# Mutating a nanobody against a Cohnella JAMM-motif protein

This site mixes aromatic and aliphatic side chains with charged residues and exposed backbone. A binder has to cover the greasy parts without leaving polar groups buried and unpaired. The target is a Cohnella protein annotated as proteasome lid subunit RPN8/RPN11, with a Jab1/MPN metalloenzyme (JAMM) motif, and the binder is a 113-residue nanobody.

Target sequence: MRHSPEVQMTEQLLRALIEGCREAIPLEACGVLLGASDDAVLAVHDAVFIPNAAAAPEASFAFEPSAWIAAAFAAQKSRRLVVGFFHSHPASPPLPSDRDLRGWDGFGCHLIIGFRPSEAVRAYKANDDGTWEGLRLSLL

Starting nanobody: QVQLQESGGGLVQAGGSLRLSCAASGNTKILLVMGWYRQAPGKEREFVAAILRDGSAKYADSVKGRFTISRDNAKNTVYLQMNSLKPEDTAVYYCASLNPDYWGQGTQVTVSS

The predicted pose of the binder on its target:
């Protein structure tokens, strides 16, 4: 019987991810997660920031297409797999908005980094019905 | 696992057109970035075009304005419309995913002068 994976990353990587997202404030940061996964564990080994090309980048995100394609090429060349995505909420908690729910096609996991009332990170997956489900995030 | 199958290659005179198709089957949800590559005799495989799920595309300079990549997500199919073909476009054309790495078997395109 299949169950949701646990998301794992090093504390060092999480701190780097949060700091990169902080540097983008007041804009949402976004990007891709590289790593490996199986039925039990989704391991995040690296995060690659993609420029946010949304029309209203303070409250939404969209990957700049050329940069996303370039990141996919770079991952292929280094034999690393995309396992998910991330974005930040500069002024709100790490909870998915209605726009977030519509914008993700459900591949892999999705991390949200929120900065209010304090910084926090939550991991999610998409259910078959389009809702998001929280995943356990373990620091190594 | 994913299987990619190309079709639509063939022989065409210079100035003509061809449309290649790439049908994907299996776990196609993991196919985030799809593209076309080509390999001419005696040369290394080179990038032709790539497309995202939302239809955003990137092209090699040598094909811009002549080739158009598109996808039908409902059919899990990627297309390459090749117009104004030149003899230097002669190659085996491969459909590929960029992450994870899956490749089709290739389809021959031959452009006669």
């Amino acid at each position: 019987m299949r169950h949701s994976p646990e998301v794992q990353m090093t504390e060092q990587l999480l701190r780097a991810l949060i700091e990169g997202c902080r540097e983008a404030i007041p804009l949402e940061a976004c990007g891709v997660l590289l790593g490996a996964s199986d039925d039990a564990v989704l391991a995040v080994h690296d995060a690659v920031f993609i420029p946010n090309a949304a029309a209203a980048p303070e409250a939404s995100f969209a990957f700049e297409p050329s940069a996303w394609i370039a990141a996919a090429f770079a991952a292929q060349k280094s034999r690393r797999l995309v396992v998910g995505f991330f974005h930040s909420h500069p002024a709100s908690p790490p909870l998915p908005s209605d726009r977030d729910l519509r914008g993700w096609d459900g591949f892999g996991c999705h991390l949200i980094i929120g900065f209010r009332p304090s910084e926090a990170v939550r991991a999610y997956k998409a259910n078959d019905d389009g809702t998001w489900e929280g995943l356990r995030l373990s620091l190594l | 696992q994913v299987q990619l199958q190309e079709s639509g290659g063939g022989l065409v005179q210079a100035g003509g057109s061809l449309r290649l198709s790439c049908a994907a089957s299996g776990n196609t949800k993991i196919l985030l970035v799809m593209g076309w590559y080509r390999q001419a005799p005696g040369k290394e495989r080179e990038f032709v075009a790539a497309i995202l799920r939302d239809g955003s595309a990137k092209y090699a300079d040598s094909v811009k304005g002549r080739f158009t990549i598109s996808r039908d997500n409902a059919k899990n199919t990627v297309y390459l419309q090749m117009n104004s073909l030149k003899p230097e476009d002669t190659a085996v054309y491969y459909c590929a995913s960029l992450n994870p790495d899956y490749w089709g078997q290739g389809t021959q395109v031959t452009v006669s002068s």

Nothing here has been measured: all structures and effects on binding are computed. Numbering runs sequentially along each chain and follows no antibody scheme. Each variant mutates the nanobody and is compared with its parent, the best design so far.

## L52F, L98T and N99G

The predicted call on L52F, L98T and N99G together is worse binding. In the parent, L52 in CDR2 rests against target P65, W68 and I69. In CDR3, L98 meets target F73, while N99 touches target L81 and V82 and hydrogen-bonds to the backbone of R80 and V82. The variant has no reliable pose, and no single mutation can be blamed.

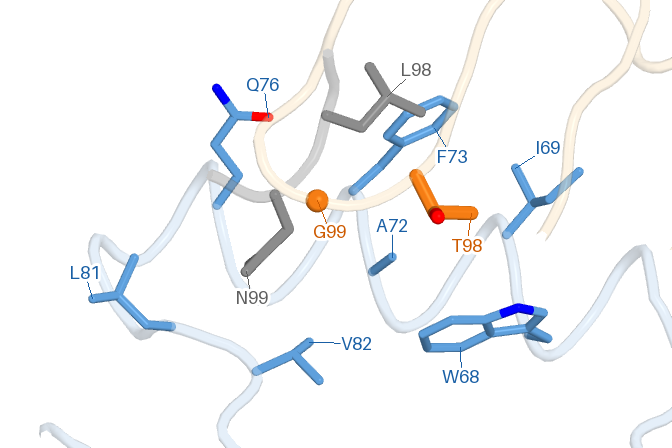
N99G and L98T near target F73, L81 and V82, with old side chains gray, new ones orange and target residues blue. In every panel, a dashed line is a polar contact in that particular model; the description keeps to bonds found in a majority of the models.

## L32F, L52H and N99R

Here L32F, L52H and N99R are examined, and modelled binding is diminished. L32 in CDR1 originally contacts target W68 and F107. All three replacements add bulk at the interface, and arginine adds charge. Crowding is plausible, but the model cannot place this variant with confidence.

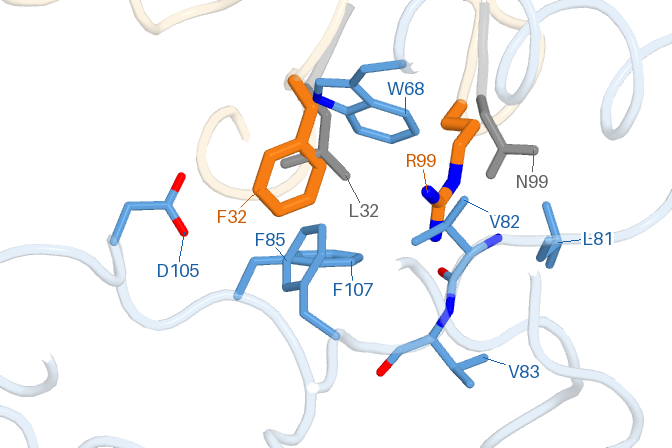
N99R and L32F, laid onto the parent's pose, near target W68, V82 and F107.

## V33R

The computed binding verdict on V33R is that it worsens. This CDR1 valine sits against target W68 and A72, a nonpolar setting that probably accommodates a long, charged side chain poorly. No dependable pose shows where the arginine goes.

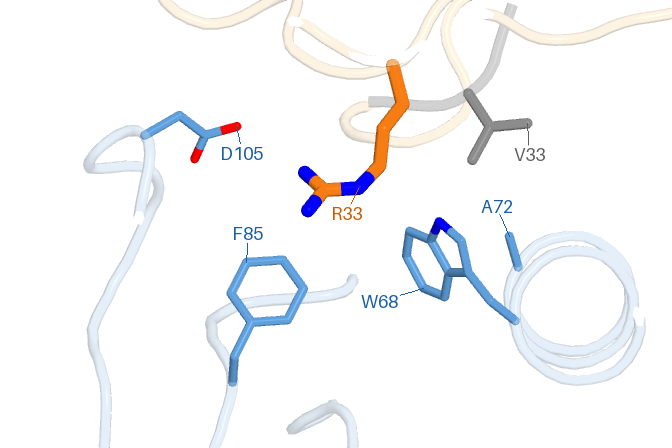
V33R with target W68, A72, F85 and D105.

## L52Y

The thing to know about L52Y is that it weakens the predicted interaction. Leucine fits against P65, W68 and I69 on the target helix, where a rigid phenol ring may be too large. The variant's placement is uncertain, so this remains an inference.

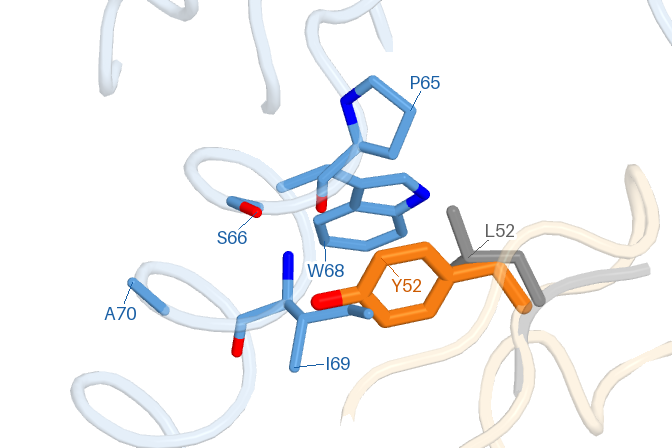
L52Y, superposed on the parent's pose, beside target P65, W68 and I69.

## L32P, N99P and P100V

Relative to the parent, L32P, N99P and P100V weaken the modelled association. They remove the leucine lying against target W68 and F107, the amide bonded to the target backbone, and a CDR3 proline that only grazes target L81. Adding and removing prolines could reshape both loops, but no trustworthy pose emerges and the effects cannot be separated. The starting design remains the parent.

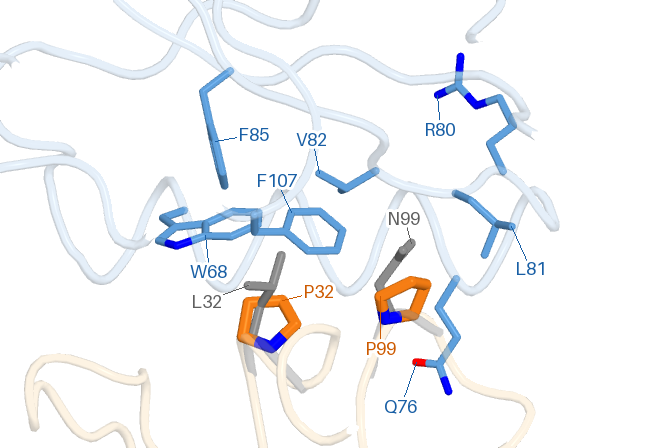
N99P and L32P, laid onto the parent's pose, near target W68, V82 and F107.

## L32W, V33I and A96V

For L32W, V33I and A96V, the call is better predicted binding. Binder W32 keeps the leucine's contacts with target W68 and F107, reaches V82 and F85, and hydrogen-bonds to D105. Binder I33 stays on target W68 and trades A72 for I69. Position 96 in CDR3 makes no consistent contact before or after, and binder N99 loses touch with target L81.

The indole, a broad nonpolar ring with a hydrogen-bond donor, looks suited to this mixed surface, although its contribution is not isolated. All three mutations carry forward.

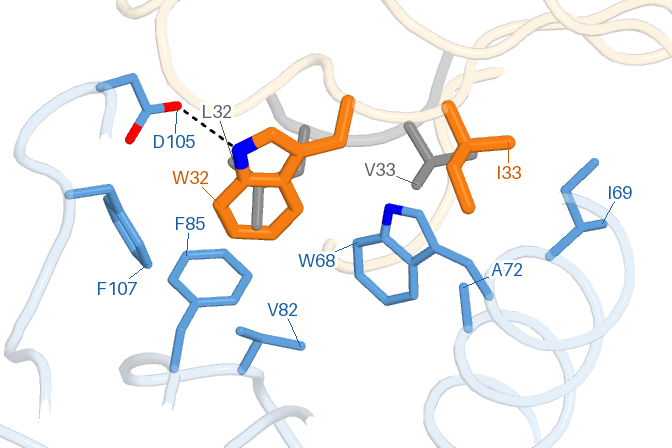
L32W and V33I among target W68, I69, F85, D105 and F107.

## L52F

Here L52F is examined alone, and predicted binding is greatly diminished. The leucine's fit against target P65, W68 and I69 gives way to an unresolved pose. Phenylalanine lacks tyrosine's hydroxyl yet also loses, which suggests that the ring's size or shape is the difficulty.

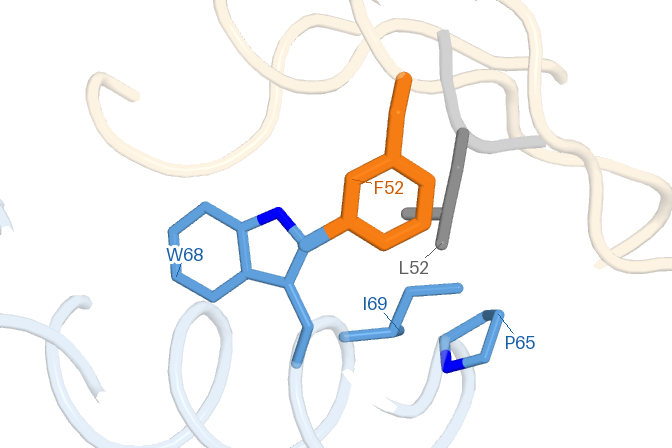
L52F beside target P65, W68 and I69.

## N99D

The verdict on N99D is much worse computed binding. Asparagine hydrogen-bonds to the backbone of target R80 and V82. Aspartate has nearly the same shape but cannot donate a hydrogen bond, and its charge may be unwelcome near backbone carbonyls. There is no reliable pose to confirm this.

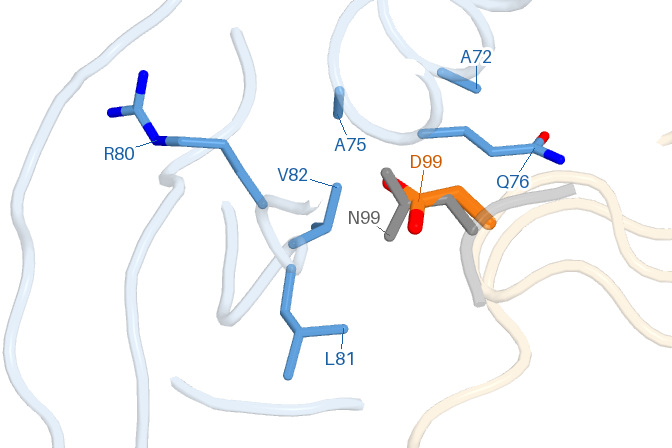
N99D near target Q76, R80, L81 and V82.

## N99P

The thing to know about N99P alone is that it greatly strengthens the predicted interaction. Proline gives up the hydrogen bonds to the target backbone and nestles against target W68, V82 and F107. The pose shifts: binder W32 gains target F63 while leaving V82 and F107, and binder I30 also leaves F107. Framework Y37 now touches and hydrogen-bonds to target Q76.

A compact nonpolar ring probably suits this patch, and it may also stiffen CDR3. The same mutation appeared earlier in a losing combination on a different parent, so a group's result need not hold for each member. N99P carries forward.

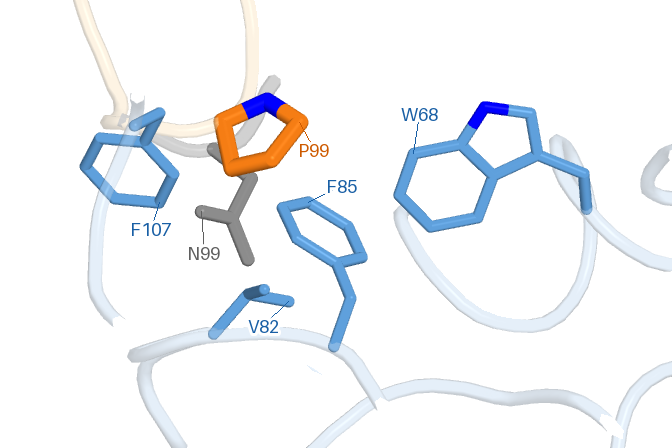
N99P, with the old binder laid onto the new pose, against target W68, V82, F85 and F107.

## P99Q

Relative to the new parent, P99Q sharply weakens the modelled association. Glutamine restores hydrogen bonds to the backbone of target R80 and V82 and touches A72 and V82, but lacks proline's contacts with W68 and F107. Binder I30 regains target F107, while binder W32, Y37 and A50 lose their packing against target F63, Q76 and F73, respectively. The recovered hydrogen bonds apparently do not repay the lost fit.

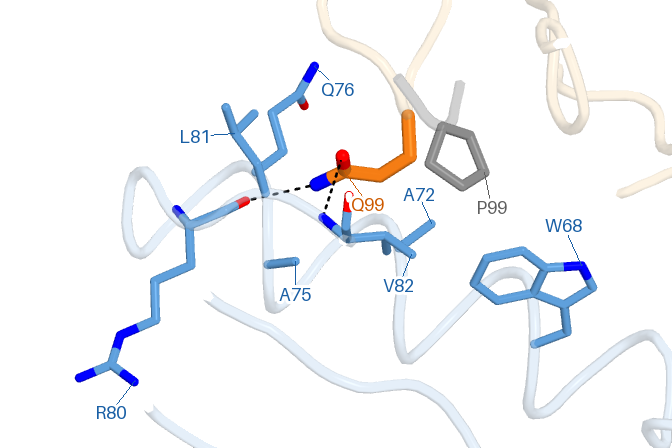
P99Q with target W68, A72, R80 and V82.

## L52T

The computed call on L52T is worse binding. Threonine retains target I69 but no longer reaches P65 or W68, and binder W32 loses target F63. Since both a smaller polar residue and larger aromatics lose here, leucine seems to offer a suitable size and greasiness.

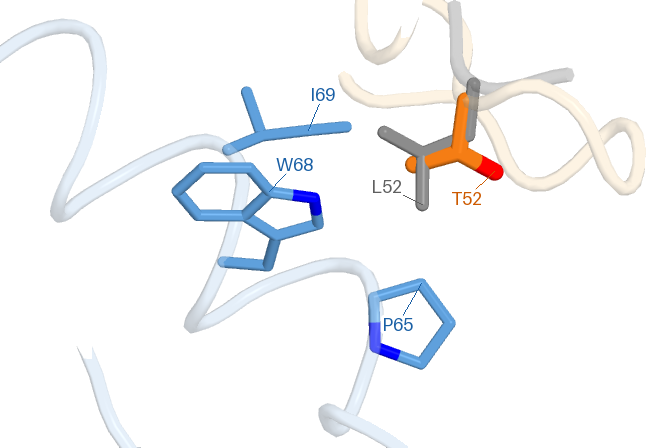
L52T beside target P65, W68 and I69.

## I30Y

Here I30Y in CDR1 is examined, and predicted binding is enhanced. Isoleucine only brushes target D105, whereas tyrosine lies along the target loop at D105, G106 and F107. Binder K58 also gains a hydrogen bond to target S66. The longer, flat side chain probably covers surface that the parent leaves unused. I30Y carries forward.

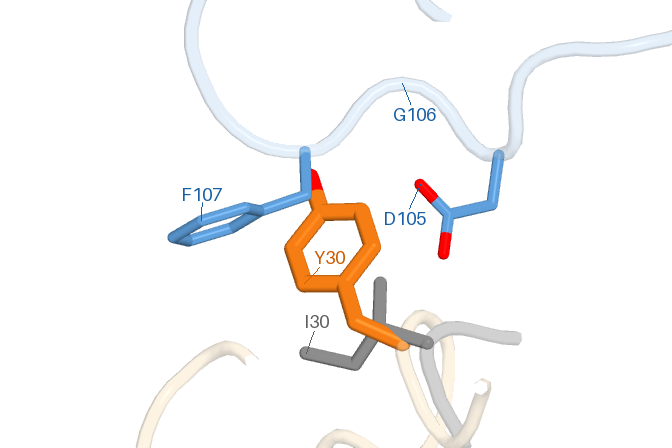
I30Y against target D105, G106 and F107.

## A50M

The modelled verdict on A50M is far worse binding. This CDR2 alanine touches target I69 and F73, and methionine keeps only I69. Binder F47 loses its own contact with target I69, and the hydrogen bonds from binder Y37 and K58 to target Q76 and S66 disappear. The longer side chain may prop the nanobody away from the helix.

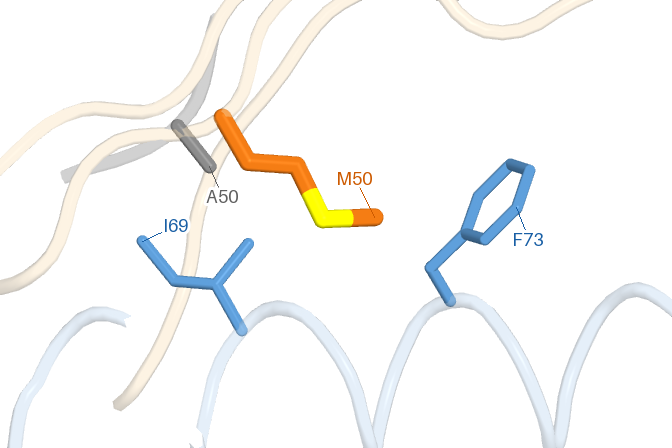
A50M beside target I69 and F73.

## A50H, K58N and L98Y

The thing to know about A50H, K58N and L98Y is that together they greatly weaken the predicted interaction. All three positions face the target helix in the parent: A50 meets target I69 and F73, K58 meets S66 and I69, and L98 meets A72 and F73. Two side chains grow and the lysine is replaced by a shorter one, but without a credible pose the cause stays open.

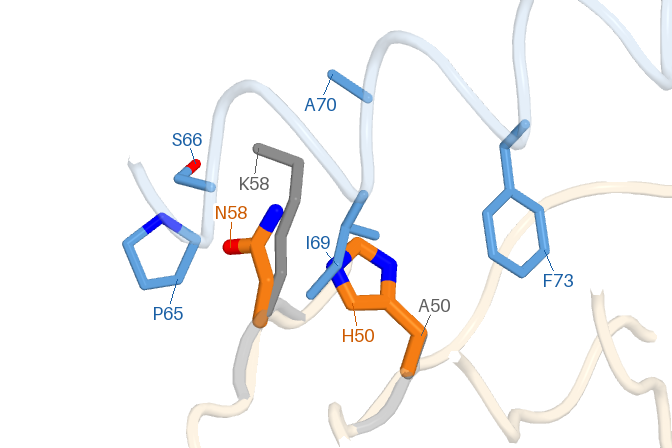
K58N and A50H, superposed on the parent's pose, near target S66, I69 and F73.

## P100F

Relative to the parent, P100F greatly weakens the computed association. Both residues contact target F107, so that contact does not explain the result. Binder K29 gains a hydrogen bond to the backbone of target D105, and binder W32 regains target V82 and F107. Meanwhile, binder Y37 loses its hydrogen bond to target Q76, and binder F47 and A50 part from target I69 and F73, respectively. The gains on the target's loops seem not to offset the losses along its helix.

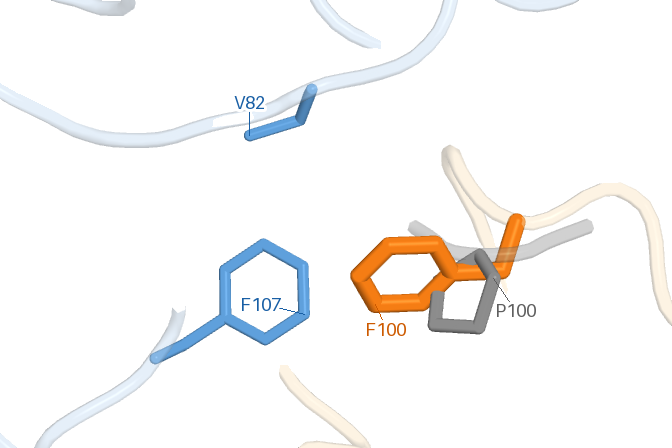
P100F, with the old binder laid onto the new pose, near target V82 and F107.

## I30Y, L32W, V33I, A96V and N99P together

The best design carries these five mutations. It is predicted to bind far better than the starting nanobody, and its interface is modelled with confidence.

Final nanobody: QVQLQESGGGLVQAGGSLRLSCAASGNTKYLWIMGWYRQAPGKEREFVAAILRDGSAKYADSVKGRFTISRDNAKNTVYLQMNSLKPEDTAVYYCVSLPPDYWGQGTQVTVSS

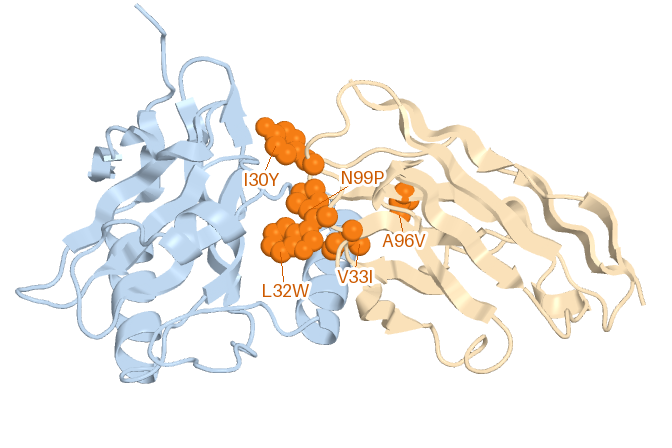
The final complex, with the target pale blue, the binder pale orange and side chains that differ from the start as orange spheres.

## What this target wants from a binder

The predictions favor close nonpolar coverage of target W68, I69 and F73, extended to the loop around F107. In the binder, that means aromatics at 30 and 32 and an aliphatic residue at 33, although W32, I33 and V96 are supported only as a group. They also favor a small residue at 50, leucine at 52, and prolines at 99 and 100. Binder F47, V96 and L98 surround target F73, while binder Y37 and K58 supply hydrogen bonds to target Q76 and S66.

The predictions disfavor arginine at binder position 33, extra bulk at 50, aromatics or threonine at 52, aspartate or glutamine at 99, and phenylalanine at 100. New contacts appear to help when the existing fit along the target helix is preserved.